Student: What makes this site a hard chemical problem for a binder? The target is a cyclic nucleotide-binding domain-containing protein from Geobacteraceae, and the binder is a 69-residue minibinder.
Target sequence: MEYLRERLERTGLQRIEMSLQEKTAVLEKSKLGSGMGWQELQTVAGFCAAYVAQPGVTICRQGELSDFLCLISKGRVAIVKEDLHHTVKEIASVGPGQTVGEMALIDGEPRSASVVVQTGVTLLVLSDASFERMAEEAPRLWGKILLRLAQTLSKRLRQTSGILAEYLAES
Starting binder sequence: MSDREFLEEQKKKLKKILERHRKVEQYLEELAGGDSEARRFMREMLQRAMKSTAKAIRLIERRLREGDR

Predicted structure:
Amino acid sequence: MEYLRERLERTGLQRIEMSLQEKTAVLEKSKLGSGMGWQELQTVAGFCAAYVAQPGVTICRQGELSDFLCLISKGRVAIVKEDLHHTVKEIASVGPGQTVGEMALIDGEPRSASVVVQTGVTLLVLSDASFERMAEEAPRLWGKILLRLAQTLSKRLRQTSGILAEYLAES
Amino acid sequence: MSDREFLEEQKKKLKKILERHRKVEQYLEELAGGDSEARRFMREMLQRAMKSTAKAIRLIERRLREGDR
Repeated sequence: MEYLRERLERTGLQRIEMSLQEKTAVLEKSKLGSGMGWQELQTVAGFCAAYVAQPGVTICRQGELSDFLCLISKGRVAIVKEDLHHTVKEIASVGPGQTVGEMALIDGEPRSASVVVQTGVTLLVLSDASFERMAEEAPRLWGKILLRLAQTLSKRLRQTSGILAEYLAES
Repeated sequence: MSDREFLEEQKKKLKKILERHRKVEQYLEELAGGDSEARRFMREMLQRAMKSTAKAIRLIERRLREGDR
């Protein structure tokens, strides 16, 4: 927690206080929190920290090792990728209710793209360390989140390719 | 339902997702033709999703073993 907060603040994110009730409401409106009851949402909220950032801030960089995910509460971020020819392309824009960085929380691989603030954002951060604590303190919820993240990845594959859609339709 | 039973159920669902991804991987390997940027991108996304799903299964298995102690 202390190491991650320090790193995020150096990047340009500012820690803010957000009540448990406010964080729970953010999760309730999110895809991550879909299908969860209020008590489950409160539990997840207790593991999250809130931040704000101004336009132009790079939250994480392509190629960095990643140990957190972000849930967007307000504002938008761009997903930006640089190819081998140094051509920089915006490949997605992510807004309220959506997450970035969820795969890295599970698999520990370097970030495949950079995340850049487009409009001022408010976001919740769930760190790898906090998710590991959740495995001990709330194992059923932890297991539910693992499944949800895998389902989200499967849905994204289906949405990005018509060729893959038939094989993934039964998910 | 116990925590153990619930986690076993989540693991079963994750294995089903992984198996579907394996079928897609086999399909991509069997496609004729050259490597394109779009096909390479799909392969990368699929490989990342498979790694993440497999890791999620291993995390649940580790948690279940630790719960038995």

Tutor: The target surface is mixed. Its helices offer a greasy strip, with Trp142, Leu146, Leu147, Ala150, Leu157, Leu164 and Leu168, but charges frame that strip: Arg140, Lys144 and Arg158 are positive, while Asp107, Glu109 and Glu136 are negative. A binder has to cover the apolar part and still answer the charges. The starting binder lays two helices there, helix 1 mostly along the strip and helix 2 reaching toward the acids. Structures and changes in binding alike are computed here; none has been measured.

Student: Start in the middle of helix 1. What about L14V, one branched apolar residue for another?

Tutor: In the baseline, the binder's Leu14 rests against the target's Leu147. The predicted effect of the edit is negative, so Leu14 stays. Val14 still reaches Leu147, but the binder's Ala56 loses its contact with the target's Leu146. A likely reason is size: valine is shorter and covers less apolar surface.

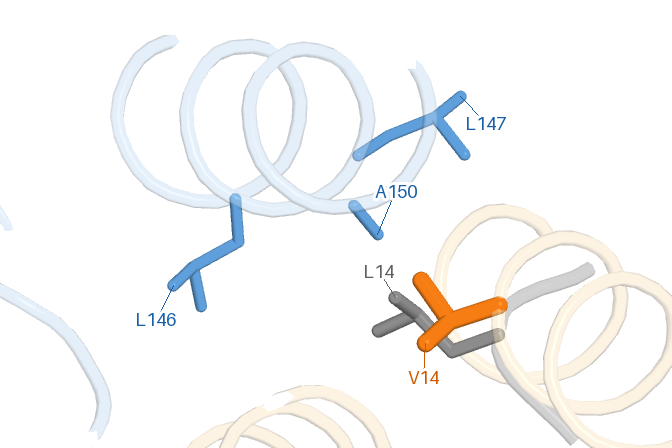
Close-up of L14V, with the old side chain in gray, the new one in orange and the target's Leu146, Leu147 and Ala150 in blue. Only one of the repeated predictions is pictured each time, with dashes for its possible hydrogen bonds; some don't hold up in repeat predictions, and the text doesn't count them.

Student: Next is K13V/K51R. One edit removes a charge in helix 1, and the other swaps one positive residue for another in helix 2.

Tutor: The binder's Lys13 lies along the target's Leu147, and its Lys51 forms a salt bridge with the target's Glu109. The calculation strongly disfavors this candidate, and the baseline is unchanged. The model settles on no reliable placement for the complex, so there are no new contacts to interpret, and the pair can't be split into separate effects.

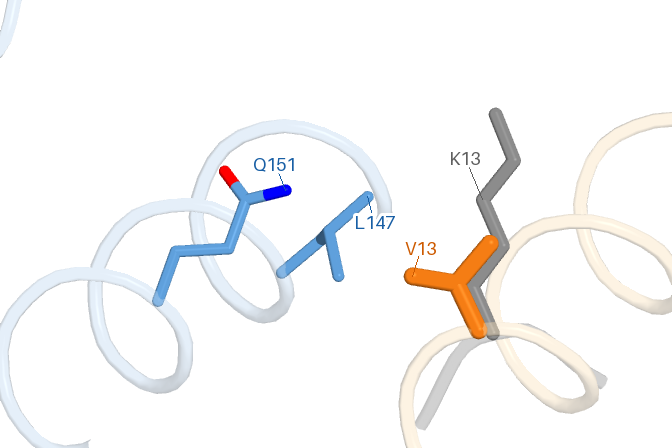
Close-up of K13V, with the target's Leu147 and Gln151.

Student: Then L7Y/A56V, which enlarges a side chain on each helix.

Tutor: Leu7, in helix 1 of the binder, packs against the target's Pro139 and Trp142, while Ala56 in helix 2 touches Leu146. The predicted effect is strongly negative, and neither edit is kept. Again the pose is unreliable. Added bulk at close contacts is a possible cause, though either edit could be responsible.

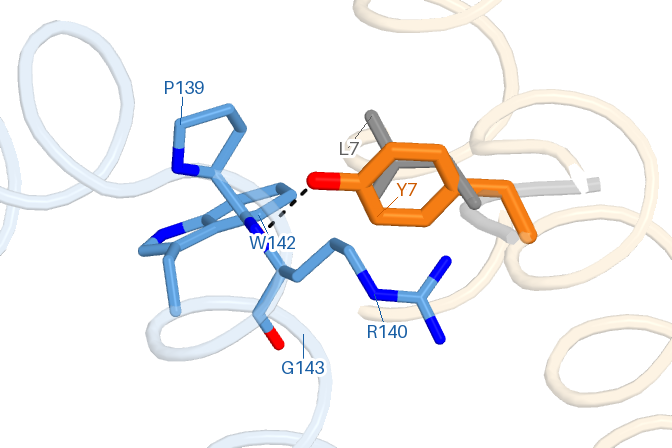
Close-up of L7Y, with the target's Pro139, Arg140, Trp142 and Gly143.

Student: Q10L is a single edit in helix 1, giving up a polar side chain for a greasy one.

Tutor: Gln10 only grazes the target's Gly143, Lys144 and Leu147. Even so, the predicted effect is strongly negative, and Gln10 remains. The new pose isn't dependable, and the old contacts are too light to explain so large a drop.

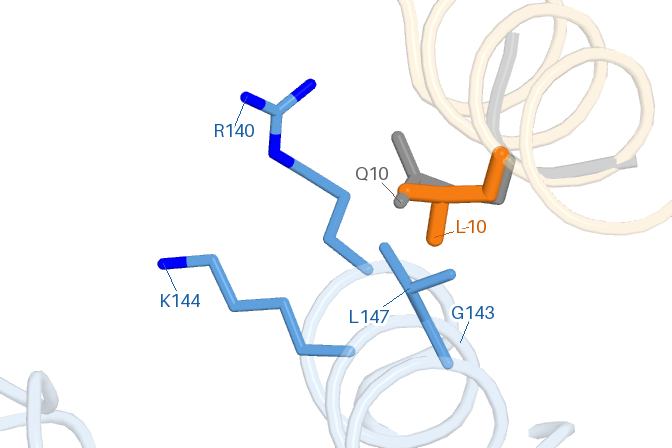
Close-up of Q10L, with the target's Arg140, Gly143, Lys144 and Leu147.

Student: What does F6L/L46R do? It trims an aromatic residue in helix 1 and puts a charge in helix 2.

Tutor: The binder's Phe6 covers the target's Arg140, and its Leu46 lies close to Leu157 with little real contact. The calculation disfavors the pair, so the baseline stands. Leu6 keeps to Arg140, and Arg46 gains hydrogen bonds to the backbone of the target's Leu157 and to Ser161. The binder's Gln10, Leu28 and Leu31 also pick up contacts, but His21 loses Leu157. The new polar bonds evidently don't make up for the rest; one plausible cost is placing a charge beside apolar Leu157.

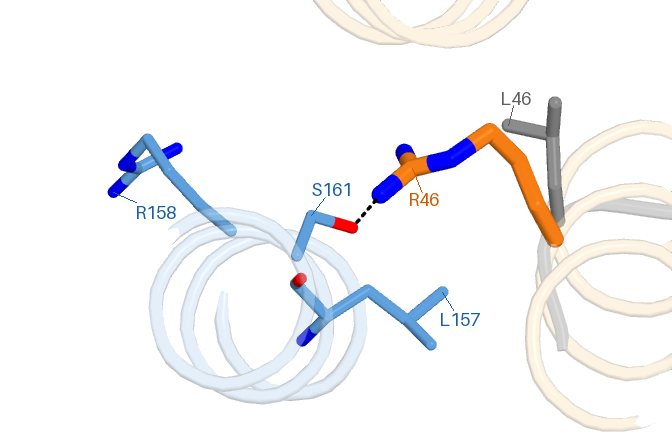
Close-up of L46R, with the target's Leu157, Arg158 and Ser161.

Student: K23G/E44R changes two charged positions, one in each helix. Do they touch the target at all?

Tutor: Neither Lys23 nor Glu44 has a steady contact with it. The predicted effect is positive, and both edits enter the baseline. Gly23 and Arg44 make no steady contact either. Nearby, the binder's Tyr27 now packs against the target's Ala165 and Leu31 against Leu168, while Ala56 loses its hold on Leu146. The direct contacts don't explain the gain, and nothing shows which edit matters.

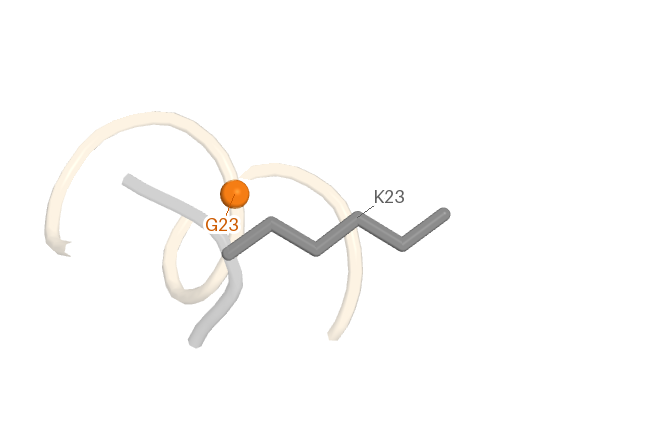
Close-up of K23G, where no target residue is close enough to be drawn.

Student: From that new baseline, I17R/L31Y puts a charge in helix 1 and an aromatic ring in the loop between the helices.

Tutor: Ile17 sits on the target's Ala150 and Gln151, and Leu31 on Leu168. This candidate is strongly disfavored by the calculation and goes no further. No trustworthy pose emerges. A charged arginine is a poor match for the apolar side of Ala150, which may contribute, but L31Y could matter too.

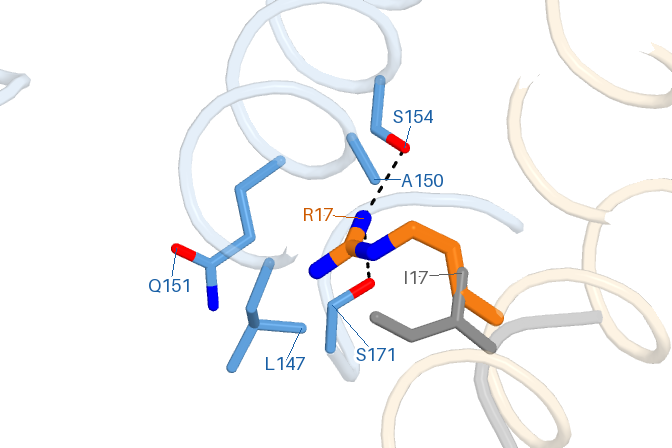
Close-up of I17R, with the target's Leu147, Ala150, Gln151, Ser154 and Ser171.

Student: S2K/I17M keeps position 17 apolar and adds a charge near the binder's start.

Tutor: Ser2 makes a backbone hydrogen bond to the target's Arg140, and Ile17 has the contacts just described. The predicted effect is strongly negative, so both old residues stay. Met17 still covers Ala150 and Gln151, yet Lys2 only brushes Arg140 and the backbone bond is gone. Farther off, Tyr27, Leu31 and Met42 each lose a contact. Like charges at Lys2 and Arg140 may be part of the cost.

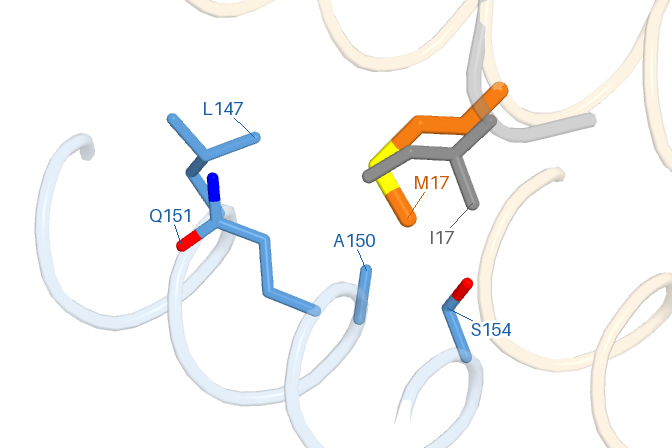
Close-up of I17M, with the target's Leu147, Ala150, Gln151 and Ser154.

Student: A56S/I60L is gentler: a small residue for a small one, and one branched apolar residue for another, both in helix 2.

Tutor: Ala56 lightly touches the target's Ile106 and Leu146, while Ile60 packs on Trp142 and Leu146. The predicted effect is neutral, and the baseline keeps its own residues. Ser56 and Leu60 reproduce those contacts. The binder's Met45 gains Leu157, but Ser52 loses its hydrogen bond to Asp107, Leu59 loses Leu146 and Arg63 loses Pro139. Similar size at both positions probably helps to keep the overall change small.

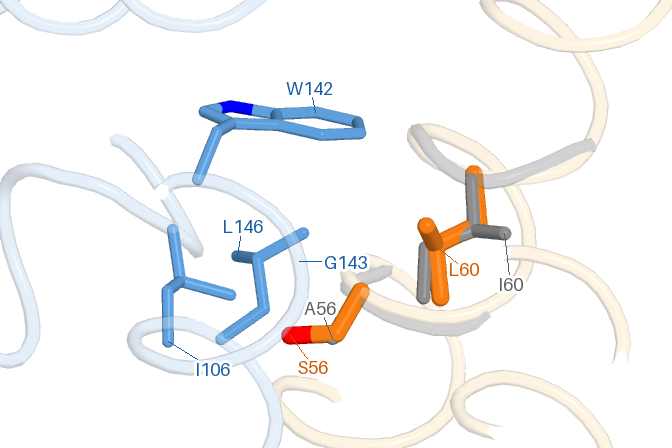
Close-up of I60L and A56S, with the target's Ile106, Trp142, Gly143 and Leu146.

Student: L14K/R39L returns to position 14, now with a charge, and removes one from helix 2.

Tutor: Leu14 packs on the target's Leu147, and Arg39 lies at the margin near Leu164 and Leu168. The calculation strongly disfavors the pair, which is dropped. The modelled pose is unreliable. Lysine's charge suits apolar Leu147 less well than leucine does, so L14K is a reasonable suspect, though not an isolated one.

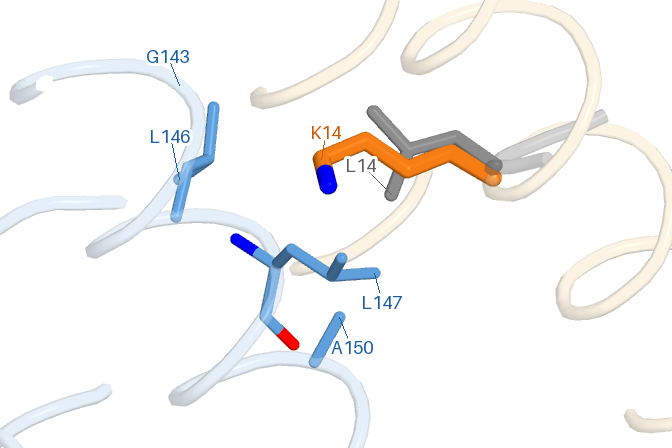
Close-up of L14K, with the target's Gly143, Leu146, Leu147 and Ala150.

Student: And L7F/A56R? That is an aromatic residue at 7 and a long charged one at 56.

Tutor: Leu7 holds the target's Pro139 and Trp142, and Ala56 lightly meets Ile106 and Leu146. The predicted effect is strongly negative, and the baseline doesn't move. No dependable pose results. Both side chains grow, and arginine also brings charge to an apolar patch, so crowding and polarity are both possible reasons.

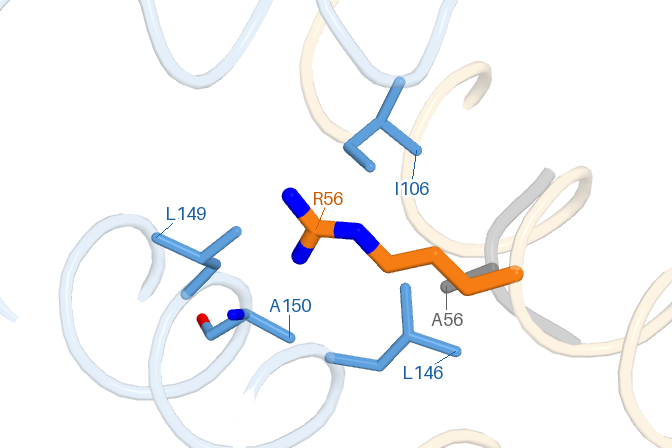
Close-up of A56R, with the target's Ile106, Leu146, Leu149 and Ala150.

Student: H21M stands alone. It trades a polar ring in helix 1 for a flexible apolar chain.

Tutor: His21 packs against the target's Ser154 and Leu157. The predicted effect is positive, and Met21 joins the baseline. It keeps both contacts and adds Leu153, while the binder's Tyr27 gains Ser161. The likely reason is that an apolar side chain suits the two leucines better.

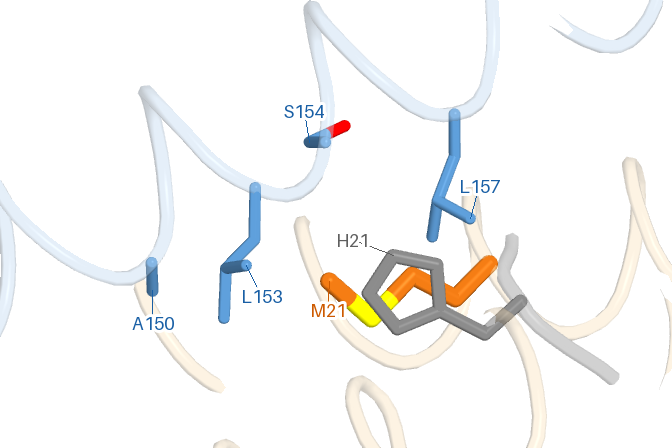
Close-up of H21M, with the target's Ala150, Leu153, Ser154 and Leu157.

Student: D3F/R39Q removes a negative charge near the start of helix 1 and a positive one from helix 2.

Tutor: The binder's Asp3 packs on the target's Pro139 and Arg140, and Arg39 skims Leu164 and Leu168. The calculation strongly disfavors this candidate, so both residues stay. The pose can't be relied on. Losing a negative charge beside Arg140 may hurt, but R39Q clouds the reading.

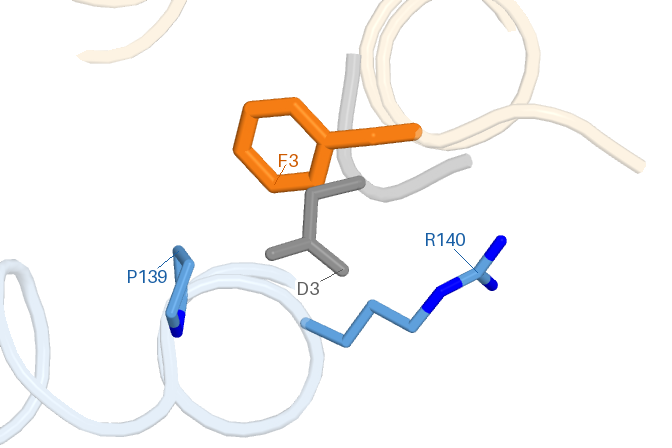
Close-up of D3F, with the target's Pro139 and Arg140.

Student: Q10M/S52T brings back position 10 with a different apolar residue, and adds a methyl group at 52.

Tutor: Gln10 now packs on the target's Gly143, and Ser52, in helix 2, hydrogen-bonds to Asp107. The predicted effect is positive, and both edits are carried forward. Met10 keeps Gly143 and adds Leu147. Thr52 keeps the bond to Asp107 and also packs on Met103, Ile106 and Leu153. The extra apolar contact is a likely reason, though the share of each edit is unknown.

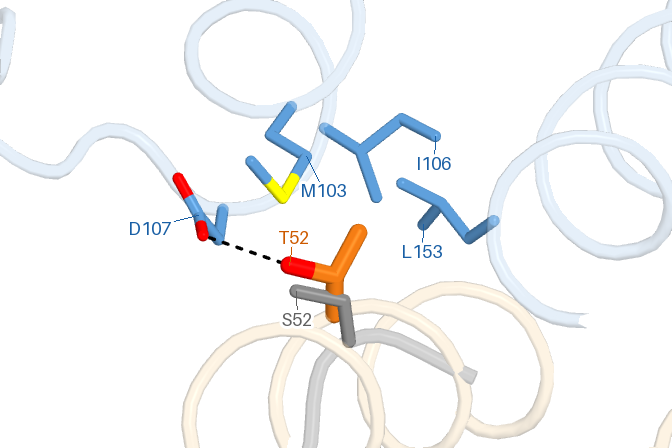
Close-up of S52T, with the target's Met103, Ile106, Asp107 and Leu153.

Student: R48E reverses a charge in helix 2.

Tutor: Arg48 packs on the target's Met103 and forms a salt bridge with Asp107. The predicted effect is negative, and Arg48 stays. Glu48 merely brushes Met103, and the salt bridge is gone. This is a single edit, and the inference is simple: a negative side chain can't pair with a negative aspartate.

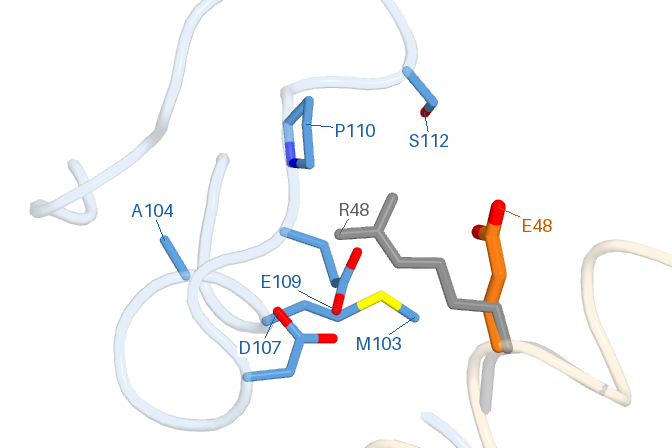
Close-up of R48E, with the target's Met103, Ala104, Asp107, Glu109, Pro110 and Ser112.

Student: F6D/R39K puts an acid near the target's Arg140 and keeps the charge at 39.

Tutor: Phe6 packs on Arg140 and Lys144, and Arg39 has only its marginal touch on Leu164 and Leu168. The calculation disfavors the pair, and the baseline holds. Asp6 does gain a salt bridge with Arg140, but it loses Lys144, and the binder's Met10 shifts from Leu147 toward Arg140 and Lys144. Lys39 grazes only Leu164. Perhaps the new charge pair doesn't repay the lost bulk of phenylalanine.

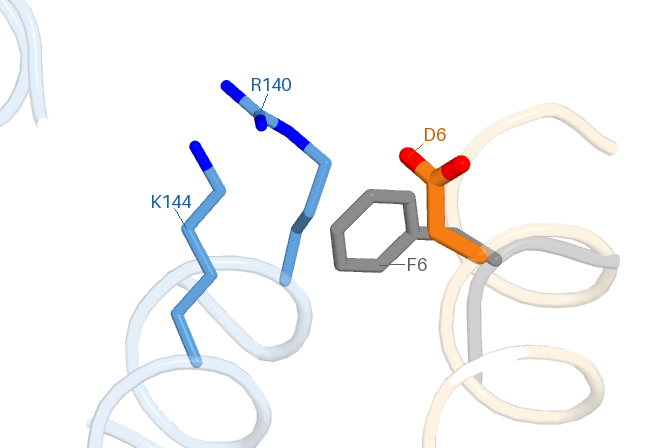
Close-up of F6D, with the target's Arg140 and Lys144.

Student: I17W/A32L enlarges position 17 in helix 1 and position 32 in the loop.

Tutor: Ile17 packs on the target's Ala150 and Gln151, and Ala32 barely meets Leu168. The predicted effect is strongly negative, and neither edit is adopted. The model gives no firm pose. Tryptophan may simply be too large for the space Ile17 fills, but A32L also adds bulk.

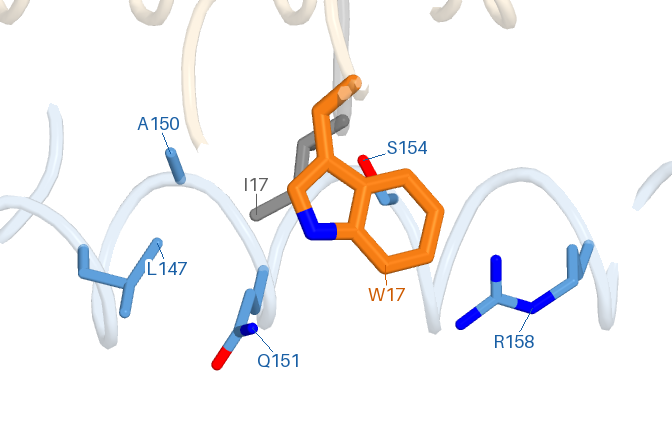
Close-up of I17W, with the target's Leu147, Ala150, Gln151, Ser154 and Arg158.

Student: Y27I/E66K drops an aromatic ring from helix 1 and reverses a charge near the end of helix 2.

Tutor: Tyr27 packs on the target's Ser161 and Ala165, while Glu66 sits near Glu136, a like charge. The predicted effect is negative, and the baseline is kept. Lys66 does form a salt bridge with Glu136, but Ile27 moves to Tyr167 and gives up both earlier contacts. The binder's Met21 loses Leu153 and Leu31 loses Ala165. The smaller side chain at 27 may outweigh the better charge match at 66, though the two aren't tested apart.

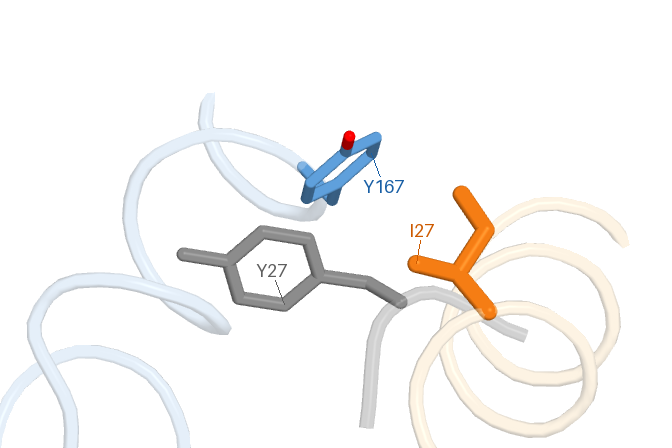
Close-up of Y27I, with the old binder laid onto the new pose and the target's Tyr167.

Student: S2E/K55F puts an acid near Arg140 and an aromatic ring in helix 2.

Tutor: Ser2 barely meets the target's Arg140, and Lys55 packs on Ile106. The calculation disfavors the candidate, so both old residues remain. Glu2 still only brushes Arg140, while Phe55 keeps Ile106 and adds Asp107. The contacts don't account for the loss. One possibility is that lysine's positive charge suits the area around Asp107 better than a neutral ring.

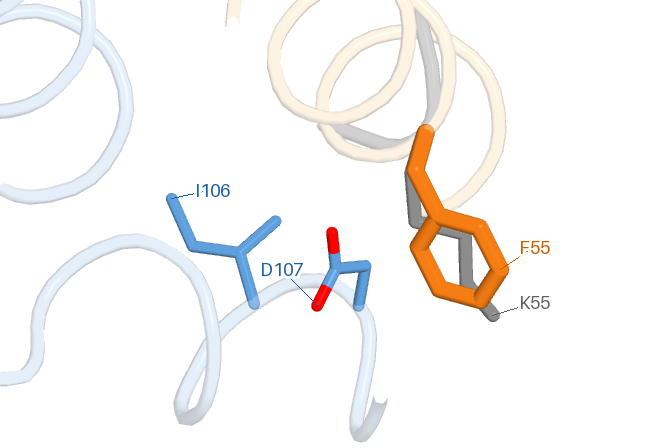
Close-up of K55F, with the target's Ile106 and Asp107.

Student: Which design stands at the end?

Tutor: The baseline with K23G/E44R, H21M and Q10M/S52T is the best of all. Compared with the start, its predicted effect is strongly positive, and its modelled interface is confident. Whether it binds in reality is unknown.
Final binder sequence: MSDREFLEEMKKKLKKILERMRGVEQYLEELAGGDSEARRFMRRMLQRAMKTTAKAIRLIERRLREGDR

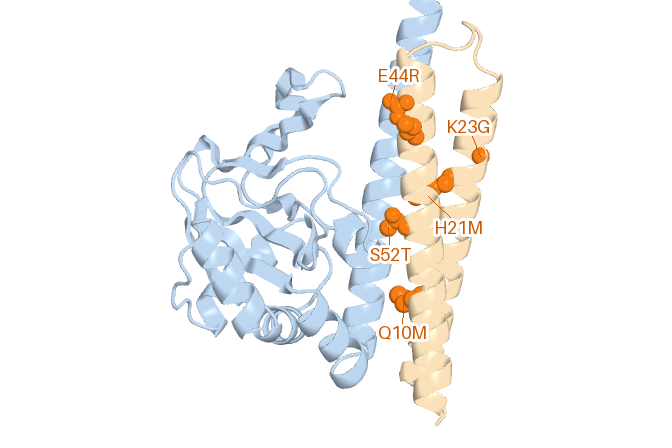
The whole final complex, with the target in pale blue, the binder in pale orange and the side chains that differ from the start as orange spheres.

Student: What does this target want from a binder, then?

Tutor: The predictions favor a helix 1 with an apolar face. Leu7 meets the target's Pro139 and Trp142, Leu14 meets Leu147, Ile17 meets Ala150 and Met21 meets Leu153 and Leu157. The clearest evidence is at 14, where even valine alone is disfavored, and at 21, where methionine alone is favored. At 7 and 17 every replacement tried is disfavored, but always alongside another edit. Greasiness alone isn't enough: at 10, leucine is strongly disfavored, while methionine is favored together with S52T.

Helix 2 needs charge and polarity toward the acids. Arg48 pairs with Asp107, and its reversal is disfavored on its own. Thr52 combines a hydrogen bond to Asp107 with apolar contact, and Lys51 pairs with Glu109. Ile60 covers Trp142 and Leu146, where leucine looks tolerable. Position 56 seems to want something small: serine comes out neutral in its pair, while valine and arginine appear only in strongly disfavored ones.

Near Arg140, keeping Phe6 and Asp3 is the safer choice, although no edit there is tested alone. What to avoid is charge against the leucine strip, extra bulk where the fit is already close, and the assumption that a new salt bridge or hydrogen bond must pay for lost packing. K23G/E44R adds a caution: a predicted gain can come from positions that don't touch the target at all.